The problem at this site is a helical surface of mixed character. The target is uL29, a protein of the bacterial large ribosomal subunit. Its L27, A31, L34, Y35, V36, M39 and V43 offer greasy and aromatic surface, while K32, K40, R56 and K63 bring positive charge and E42 and E45 bring negative charge. A binder has to cover the nonpolar part without stranding polar groups or setting like charges together. The binder is a nanobody, numbered here sequentially along its chain. The structures and binding effects in these notes are all predicted by computation; none has been measured.

Target, uL29: MKEIKDLNLKELKKLNDLDEKALKAELSTSAKNLYVLSMKKEVGELKQTHLIKALRRYIAQVKTVANSKGLNIG

Starting nanobody, the first parent sequence: QVQLQESGGGLVQTGGSLRLSCKASGRTSSIFAMAWSRQAPGKQREFVASILRTGGGPYYSGSVKGRFTVSRDNAKETVYLQMNDLKPEDSAVYYCAADKSGRFYGPGRDADYWGRGTQVTVSS

In silico complex, binder last:
């Protein structure tokens, strides 16, 4: 995972079309990617630290979309 | 819901080797990553090595890279830490940790599950 495009982040319009199962999958995948980036940063192997910020913002968007639909995805 | 049990610690001379094991039991299918951390007396717990369930990584702290190897046997739900060329600075209680969600960052911080630890003592 070296560039923002490697994160496969969806635009807000697409997120709003997702059902509960798909939103849970987006949250799970994004959290695991954030763990990997955070470990790389910790061991000095992450050069593109902005990826962490982008992924945190995306996770917040996924949770906001779920909340707007009355869903509890974690 | 997950229990972690470390083994393989002991007393060893400088330059020696030890192999630690951490067996996970319970609802282990939810585990995403497993890691080793260590804590010497009077110091904060520090990250040693990490490995993903898929075998991804592994990741090593700079202090152990090249000397330690982490590996995983998914069939046995066990993670190993092979420690070679041990130094007195490696003396610590070694903890196994597991994360299921990836919500914790960095070594020596929180994880979803922790083992009881195993003592490693490296004599001069």
């Amino acid at each position: 995972m070296k560039e923002i495009k490697d994160l496969n982040l969806k635009e807000l319009k697409k997120l709003n079309d997702l059902d509960e199962k798909a939103l849970k999958a987006e949250l799970s995948t994004s959290a695991k990617n954030l763990y990997v980036l955070s470990m790389k940063k910790e061991v000095g192997e992450l050069k593109q630290t902005h990826l962490i910020k982008a992924l945190r913002r995306y996770i917040a968007q996924v949770k906001t979309v779920a909340n707007s639909k009355g869903l509890n995805i974690g | 819901q997950v229990q972690l049990q470390e083994s393989g610690g002991g007393l060893v001379q400088t330059g020696g080797s030890l192999r630690l094991s951490c067996k996970a039991s319970g609802r282990t299918s939810s585990i995403f990553a497993m890691a080793w951390s260590r804590q010497a007396p009077g110091k904060q717990r520090e990250f040693v090595a990490s490995i993903l369930r898929t075998g991804g990584g592994p990741y090593y702290s700079g202090s152990v890279k090249g000397r330690f190897t982490v590996s995983r046997d998914n069939a046995k739900e066990t993670v190993y830490l092979q420690m070679n060329d041990l130094k007195p600075e490696d003396s610590a209680v070694y903890y196994c940790a597991a994360d299921k969600s990836g919500r914790f960052y960095g070594p020596g911080r929180d994880a979803d599950y922790w083992g009881r630890g195993t003592q490693v003592t490296v004599s001069s």

In the starting model, the binder's F32 and A33 (CDR1) and S50 and L52 (CDR2) meet target Y35. F47 and Y59 lie against M39, K65 forms a salt bridge with E45, and Y105 and P107 (CDR3) touch L34 and E42.

## Step 1: F32M + Y105H

The changes are F32M in CDR1 and Y105H in CDR3. In the parent sequence, F32 lies against target K32 and Y35, and Y105 against L34.

If F32M + Y105H is tested, it should come out about level with the running best, so the parent sequence stays. M32 still covers K32 and Y35 and adds A31. H105 has no lasting contact, but the binder's F104 now reaches L34. A plausible reading is that flexible, nonpolar methionine replaces much of the phenylalanine's contact, while F104 makes up for Y105.

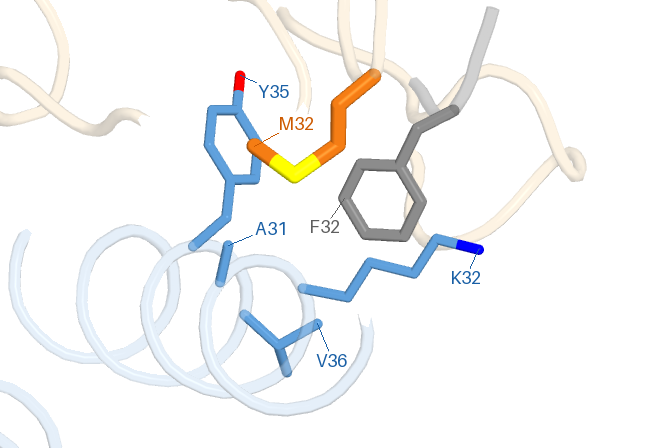
F32M in the binder, near target residues A31, K32, Y35 and V36. Each close-up shows one of several predicted models, with close polar atoms joined by dashes; a bond that most other predictions lack is treated as absent in the text.

## Step 2: F32T + G102L + P107R

F32 again starts against K32 and Y35. In CDR3, G102 only grazes A31, and P107 rests on E42. The changes are F32T, G102L and P107R.

The short version for F32T + G102L + P107R: likely worse binding, by prediction. The parent sequence stays. The model settles on no reliable pose, so the new contacts can't be read. Small, polar threonine probably covers the nonpolar surface poorly, but the three changes can't be separated.

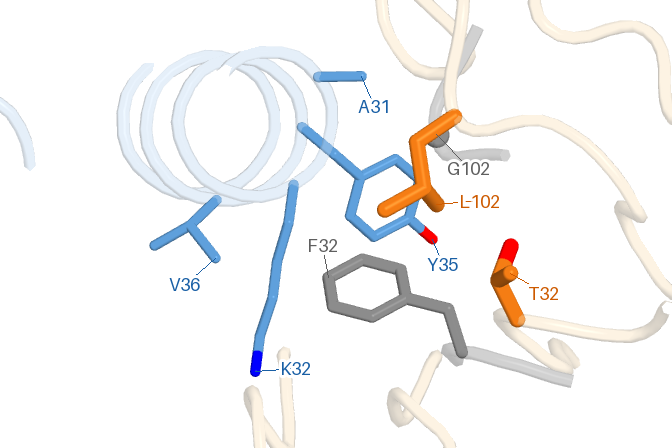
F32T and G102L in the binder, near target residues A31, K32, Y35 and V36.

## Step 3: A33W + Y59I

A33 in CDR1 touches Y35, and Y59 in CDR2 lies against M39. The changes are A33W and Y59I.

Following A33W + Y59I, this binder is predicted to bind the target more tightly, and the pair is carried forward. The pose shifts. W33 covers both Y35 and M39, and I59 reaches Y35, M39, K40 and V43. F32 gains A31, while S50 gains M39 and a backbone hydrogen bond to Y35. The likely gain is broader nonpolar cover, though the two changes share the credit.

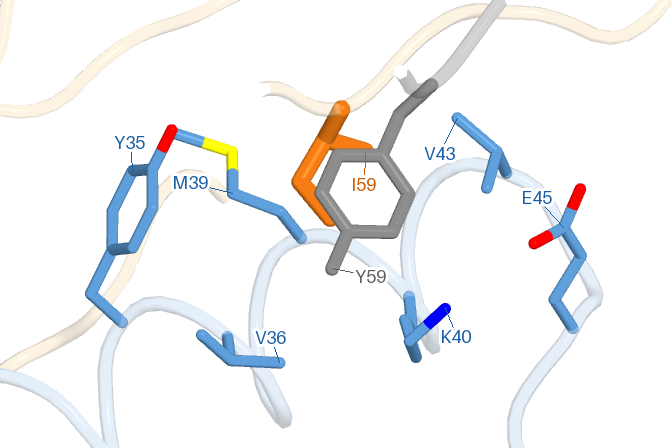
Y59I in the binder, near target residues Y35, V36, M39, K40, V43 and E45.

## Step 4: F32I

This is a single change in CDR1. F32 now lies against A31 and Y35.

What happens to binding with F32I is that it goes down, according to the prediction. The parent sequence stays. No dependable pose comes back, so isoleucine's contacts are unknown. Isoleucine is nonpolar too, which suggests that greasiness alone is not enough here and that the flat aromatic ring matters.

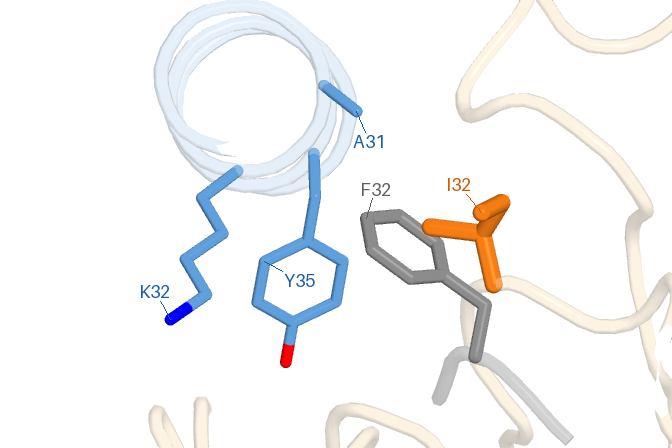
F32I in the binder, near target residues A31, K32 and Y35.

## Step 5: I51L + I59L + G108N

I51 in CDR2 makes a backbone hydrogen bond to Y35. I59 covers Y35, M39, K40 and V43, and G108 in CDR3 just grazes E42. The changes are I51L, I59L and G108N.

With I51L + I59L + G108N, the predicted hold of the binder on the target loosens by a large margin, and the parent sequence stays. The interface is not modelled with confidence. Leucine is as greasy as isoleucine but differently shaped, so fit may be the issue; which change does the damage remains open.

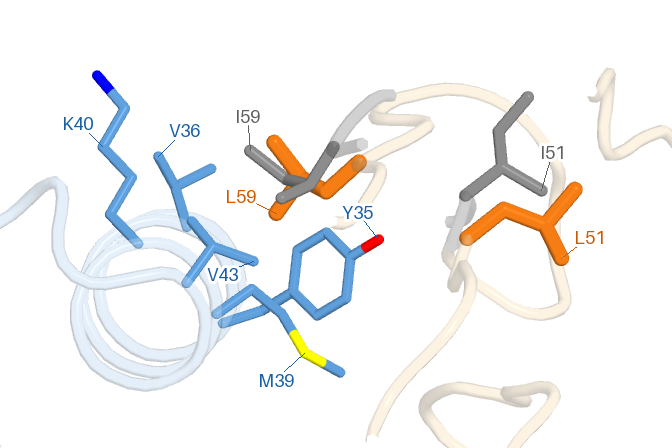
I51L and I59L in the binder, near target residues Y35, V36, M39, K40 and V43.

## Step 6: K100E + P107G

Both changes are in CDR3. K100 has no lasting contact with the target, and P107 makes only slight contact with E42.

If K100E + P107G is tested, it should come out ahead of the running best, by prediction. Both changes are carried forward. Yet E100 still touches nothing steadily, and G107 meets E42 as lightly as proline did. The contacts don't explain the gain.

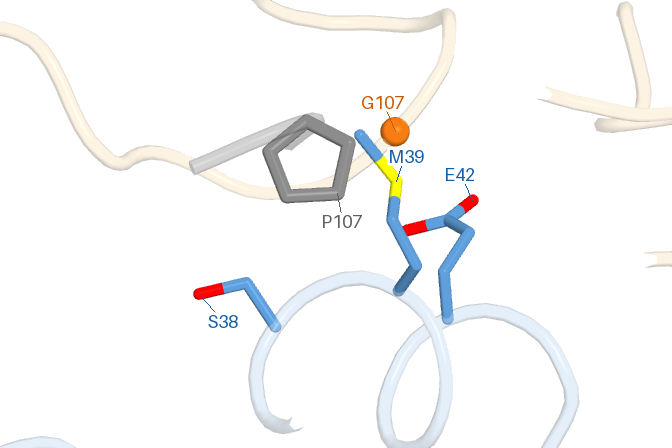
P107G in the binder, near target residues S38, M39 and E42.

## Step 7: F32I + S101Y

F32I returns, now joined by S101Y in CDR3. F32 lies against A31 and Y35; S101 has no steady contact.

The short version for F32I + S101Y: likely much worse binding, as modelled. The parent sequence stays. No trustworthy pose shows where Y101 goes. F32I also lowers predicted binding when made alone, so it is a reasonable suspect, but this step says little about Y101 itself.

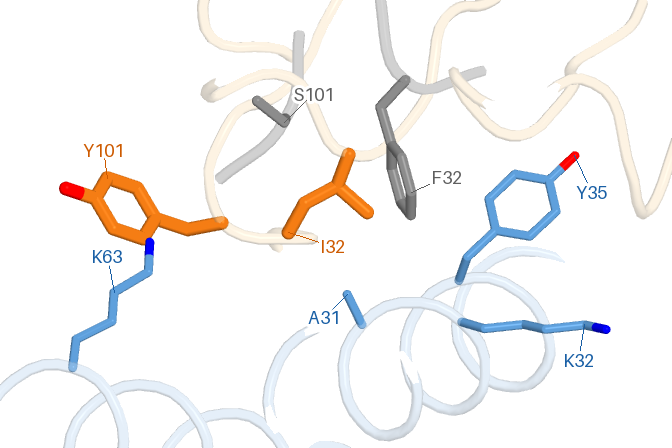
F32I and S101Y in the binder, near target residues A31, K32, Y35 and K63.

## Step 8: D99M + S101Y + Y105V

All three changes are in CDR3. D99 and S101 have no lasting contact, and Y105 only skims R56.

Following D99M + S101Y + Y105V, this binder is predicted to bind the target far more tightly, and all three are carried forward. Y101 now covers L27 and A31, V105 also lies against A31, and I59 gains V36. M99 makes no steady contact. The likely reason is that CDR3 now puts nonpolar and aromatic surface on a greasy patch, though no single change can claim the gain.

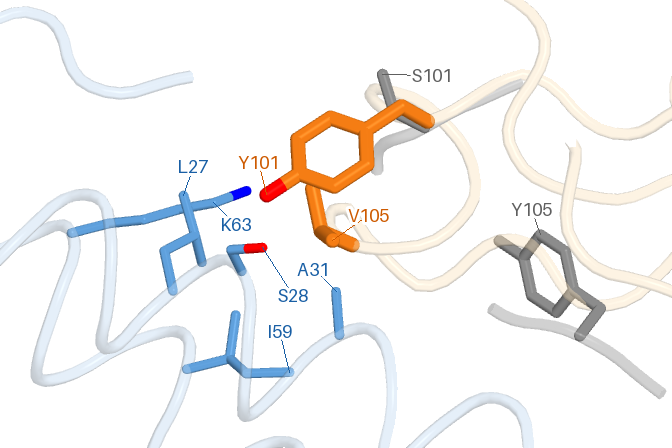
S101Y and Y105V in the binder, with the old binder laid onto the new pose, near target residues L27, S28, A31, I59 and K63.

## Step 9: S29D + Y101G + V105Y

S29 in CDR1 has no steady contact. Y101 covers L27 and A31, and V105 lies against A31. The changes are S29D, Y101G and V105Y.

What happens to binding with S29D + Y101G + V105Y is that it goes down, by prediction, and the parent sequence stays. D29 touches nothing lasting and G101 loses both contacts. Y105 keeps A31 and adds the target's I59 and K63. Those additions evidently don't compensate; the missing Y101 side chain is a likely cost, but not an isolated one.

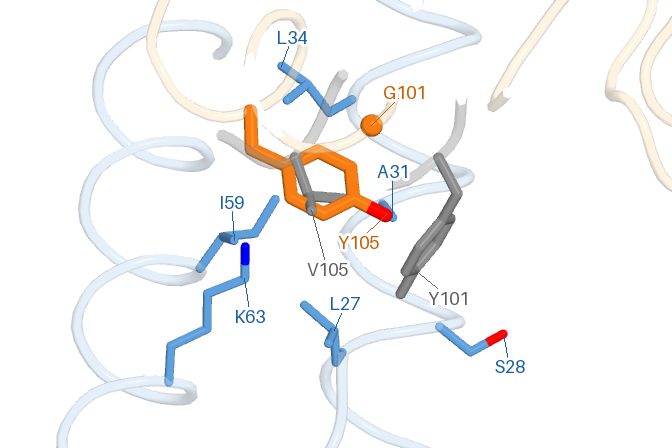
Y101G and V105Y in the binder, near target residues L27, S28, A31, L34, I59 and K63.

## Step 10: S50Y + F104W

S50 in CDR2 hydrogen-bonds to Y35 through both backbone and side chain, and also touches M39. F104 in CDR3 covers L34 and Y35. The changes are S50Y and F104W.

With S50Y + F104W, the predicted hold of the binder on the target loosens greatly. The parent sequence stays. The new pose is too uncertain to read. Both replacements are larger, so crowding is a fair guess, with the blame unassigned.

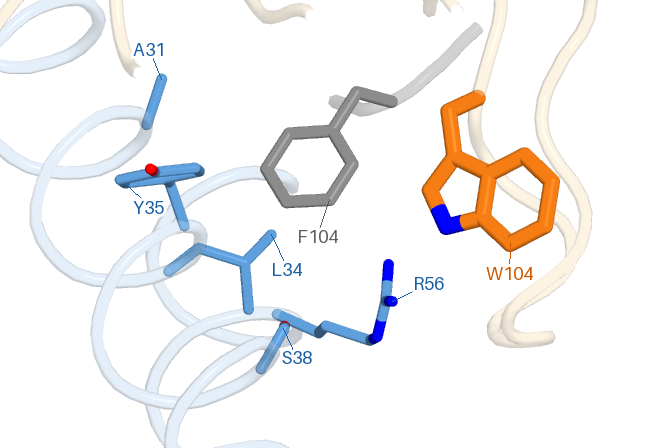
F104W in the binder, laid onto the earlier design's pose, near target residues A31, L34, Y35, S38 and R56.

## Step 11: W33A + I59Y

These changes restore the starting residues at two positions. W33 covers Y35 and M39; I59 covers Y35, V36 and M39.

If W33A + I59Y is tested, it should come out far behind the running best, by prediction, and the parent sequence stays. The pose shifts. A33 keeps only Y35, and Y59 meets M39 and V43. L52 gains V36, M99 gains Y35 and Y101 gains G74, but F47 loses V43, and S50 and I51 lose their backbone hydrogen bonds to Y35. Lost nonpolar cover and lost hydrogen bonds probably outweigh the gains.

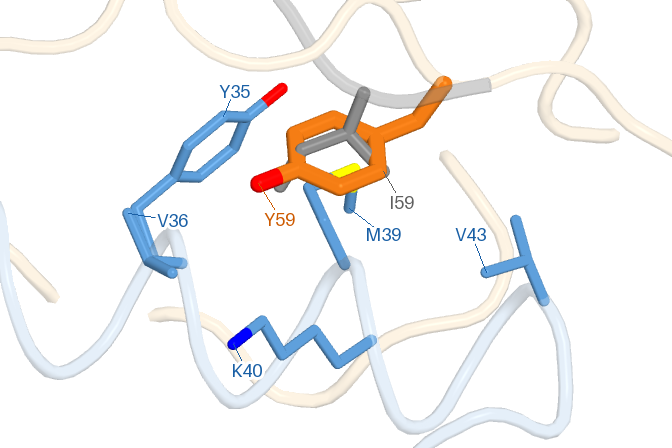
I59Y in the binder, near target residues Y35, V36, M39, K40 and V43.

## Step 12: F32R

This is a single change in CDR1, where F32 now lies against A31 and K32.

The short version for F32R: likely much worse binding, in the model. The parent sequence stays. No reliable pose emerges. Arginine gives up the nonpolar ring and brings positive charge towards K32, a likely source of repulsion.

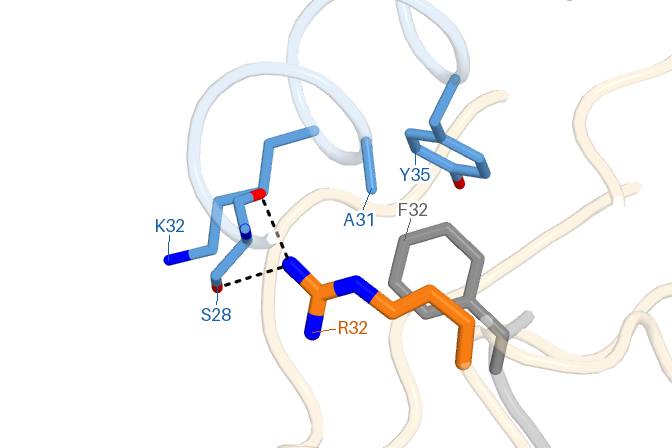
F32R in the binder, near target residues S28, A31, K32 and Y35.

## Step 13: S50G + I51L

S50 holds Y35 by backbone and side-chain hydrogen bonds and touches M39. I51 adds a backbone hydrogen bond to Y35. The changes are S50G and I51L.

Following S50G + I51L, this binder is predicted to bind the target far less tightly, so the parent sequence stays. The replacement contacts can't be trusted. Glycine has no side chain to hydrogen-bond with, a likely loss, but I51L may contribute.

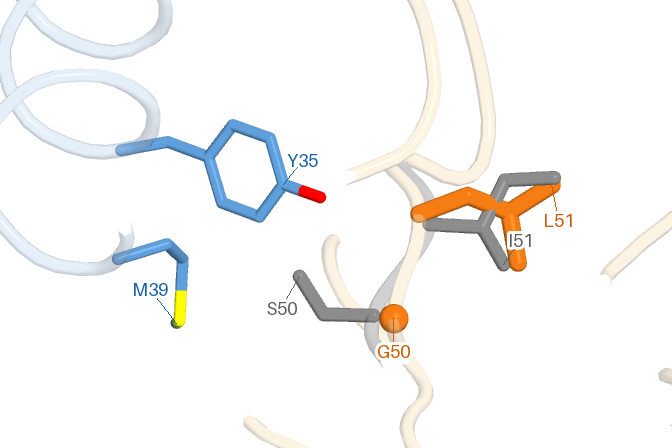
S50G and I51L in the binder, laid onto the earlier design's pose, near target residues Y35 and M39.

## Step 14: S50W + L52V

S50 makes the same contacts with Y35 and M39, and L52, also in CDR2, lies against Y35. The changes are S50W and L52V.

What happens to binding with S50W + L52V is that it goes down sharply, by prediction. The parent sequence stays, and again no firm pose is available. Tryptophan is far bulkier than serine and lacks its hydroxyl, so it probably suits this place badly; L52V remains a possible partner in the loss.

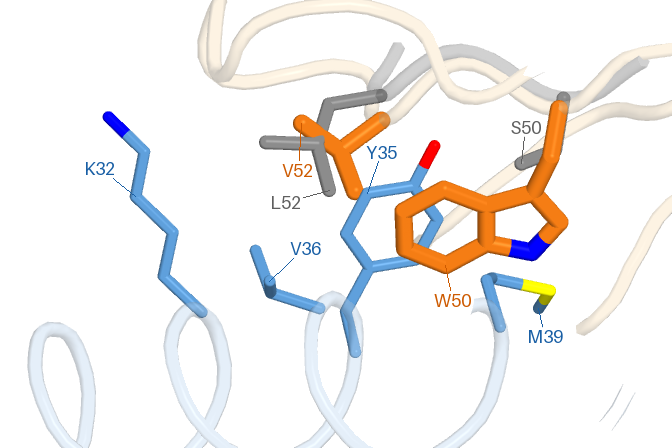
S50W and L52V in the binder, laid onto the earlier design's pose, near target residues K32, Y35, V36 and M39.

## Step 15: D110G

This is a single change late in CDR3, where D110 has no steady contact with the target.

With D110G, the predicted hold of the binder on the target tightens, and the change is carried forward. G110 touches nothing lasting either, but neighbouring R109 now lies against R56. Since those two carry like charges, this contact doesn't clearly explain the gain.

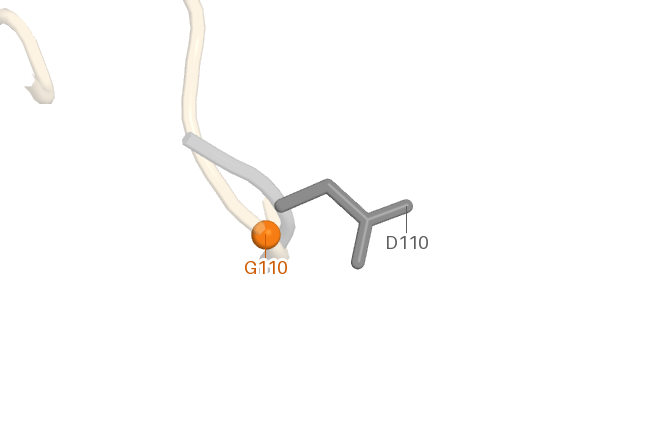
D110G in the binder, with no target residue close enough to be drawn.

## Step 16: F32L + G57V + R109K

F32 lies against A31 and K32. G57 in CDR2 makes a backbone hydrogen bond to Y35, and R109 lies against R56 despite the like charge. The changes are F32L, G57V and R109K.

If F32L + G57V + R109K is tested, it should come out far behind the running best, by prediction. The parent sequence stays. L32 keeps only A31. V57 keeps the hydrogen bond and also covers Y35, but K109 has no steady contact, I59 loses V36 and V105 loses L27. Reduced nonpolar cover is the likely cost, shared among the three changes.

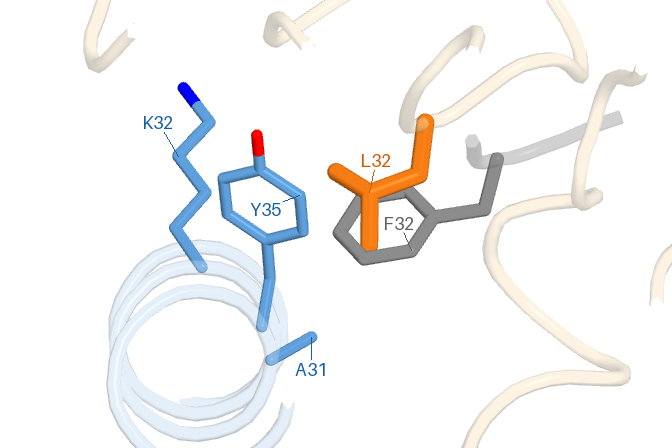
F32L in the binder, near target residues A31, K32 and Y35.

## Step 17: W33A + I59Y + G107R

The W33A and I59Y pair returns with G107R in CDR3. W33 covers Y35 and M39, I59 covers Y35, V36 and M39, and G107 has no steady contact.

The short version for W33A + I59Y + G107R: likely much worse binding, by prediction, so the parent sequence stays. The pose shifts. A33 keeps Y35 alone, Y59 meets M39 and V43, and R107 only skims R56. F32 and M99 gain Y35, but S50 loses its contact and backbone hydrogen bond there, and I51 loses its own. As with the pair alone, weaker cover and fewer hydrogen bonds are the likely reason.

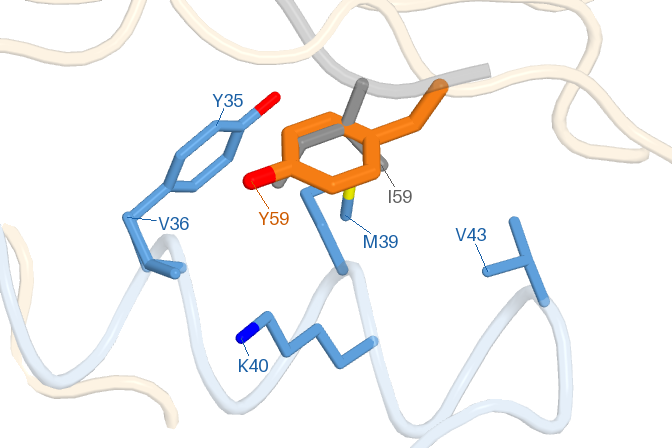
I59Y in the binder, near target residues Y35, V36, M39, K40 and V43.

## Where the sequence stands

The overall best is the parent sequence from step 15, with A33W, Y59I, D99M, K100E, S101Y, Y105V, P107G and D110G. It is predicted to bind far better than the starting nanobody.

Final nanobody: QVQLQESGGGLVQTGGSLRLSCKASGRTSSIFWMAWSRQAPGKQREFVASILRTGGGPIYSGSVKGRFTVSRDNAKETVYLQMNDLKPEDSAVYYCAAMEYGRFVGGGRGADYWGRGTQVTVSS

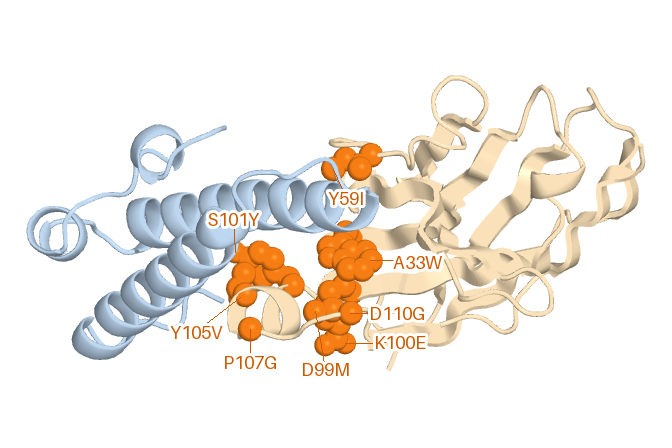
The whole final complex, with the target in pale blue, the binder in pale orange and the side chains that differ from the start as orange spheres.

## What this target wants

The predictions favor a binder that centres on target Y35 and M39. W33 and I59 cover them with broad nonpolar surface, and restoring alanine and tyrosine together is costly both times. At position 32, phenylalanine is the safest choice: isoleucine and arginine fail alone, threonine and leucine fail in company, and only methionine, paired with Y105H, holds level.

Position 50 favors small, hydrogen-bonding serine. Glycine, tyrosine and tryptophan all do badly there, though always alongside another change. Keeping I51 and its backbone hydrogen bond to Y35 also looks prudent, since both combinations with I51L fare far worse.

In CDR3, the predictions favor an aromatic Y101 over L27 and A31, with a small nonpolar V105 beside it and F104 on L34 and Y35; the evidence for each comes from combined changes. Glycine at 107 appears in a favorable pair, while arginine there appears only in losing sets. Glycine at 110 helps on its own, for reasons the contacts leave open. The framework residue K65 keeps a salt bridge with E45 and is never varied, so its worth is untested. What to avoid is positive charge at position 32 near K32, bulk at position 50, and any trade that uncovers Y35 and M39.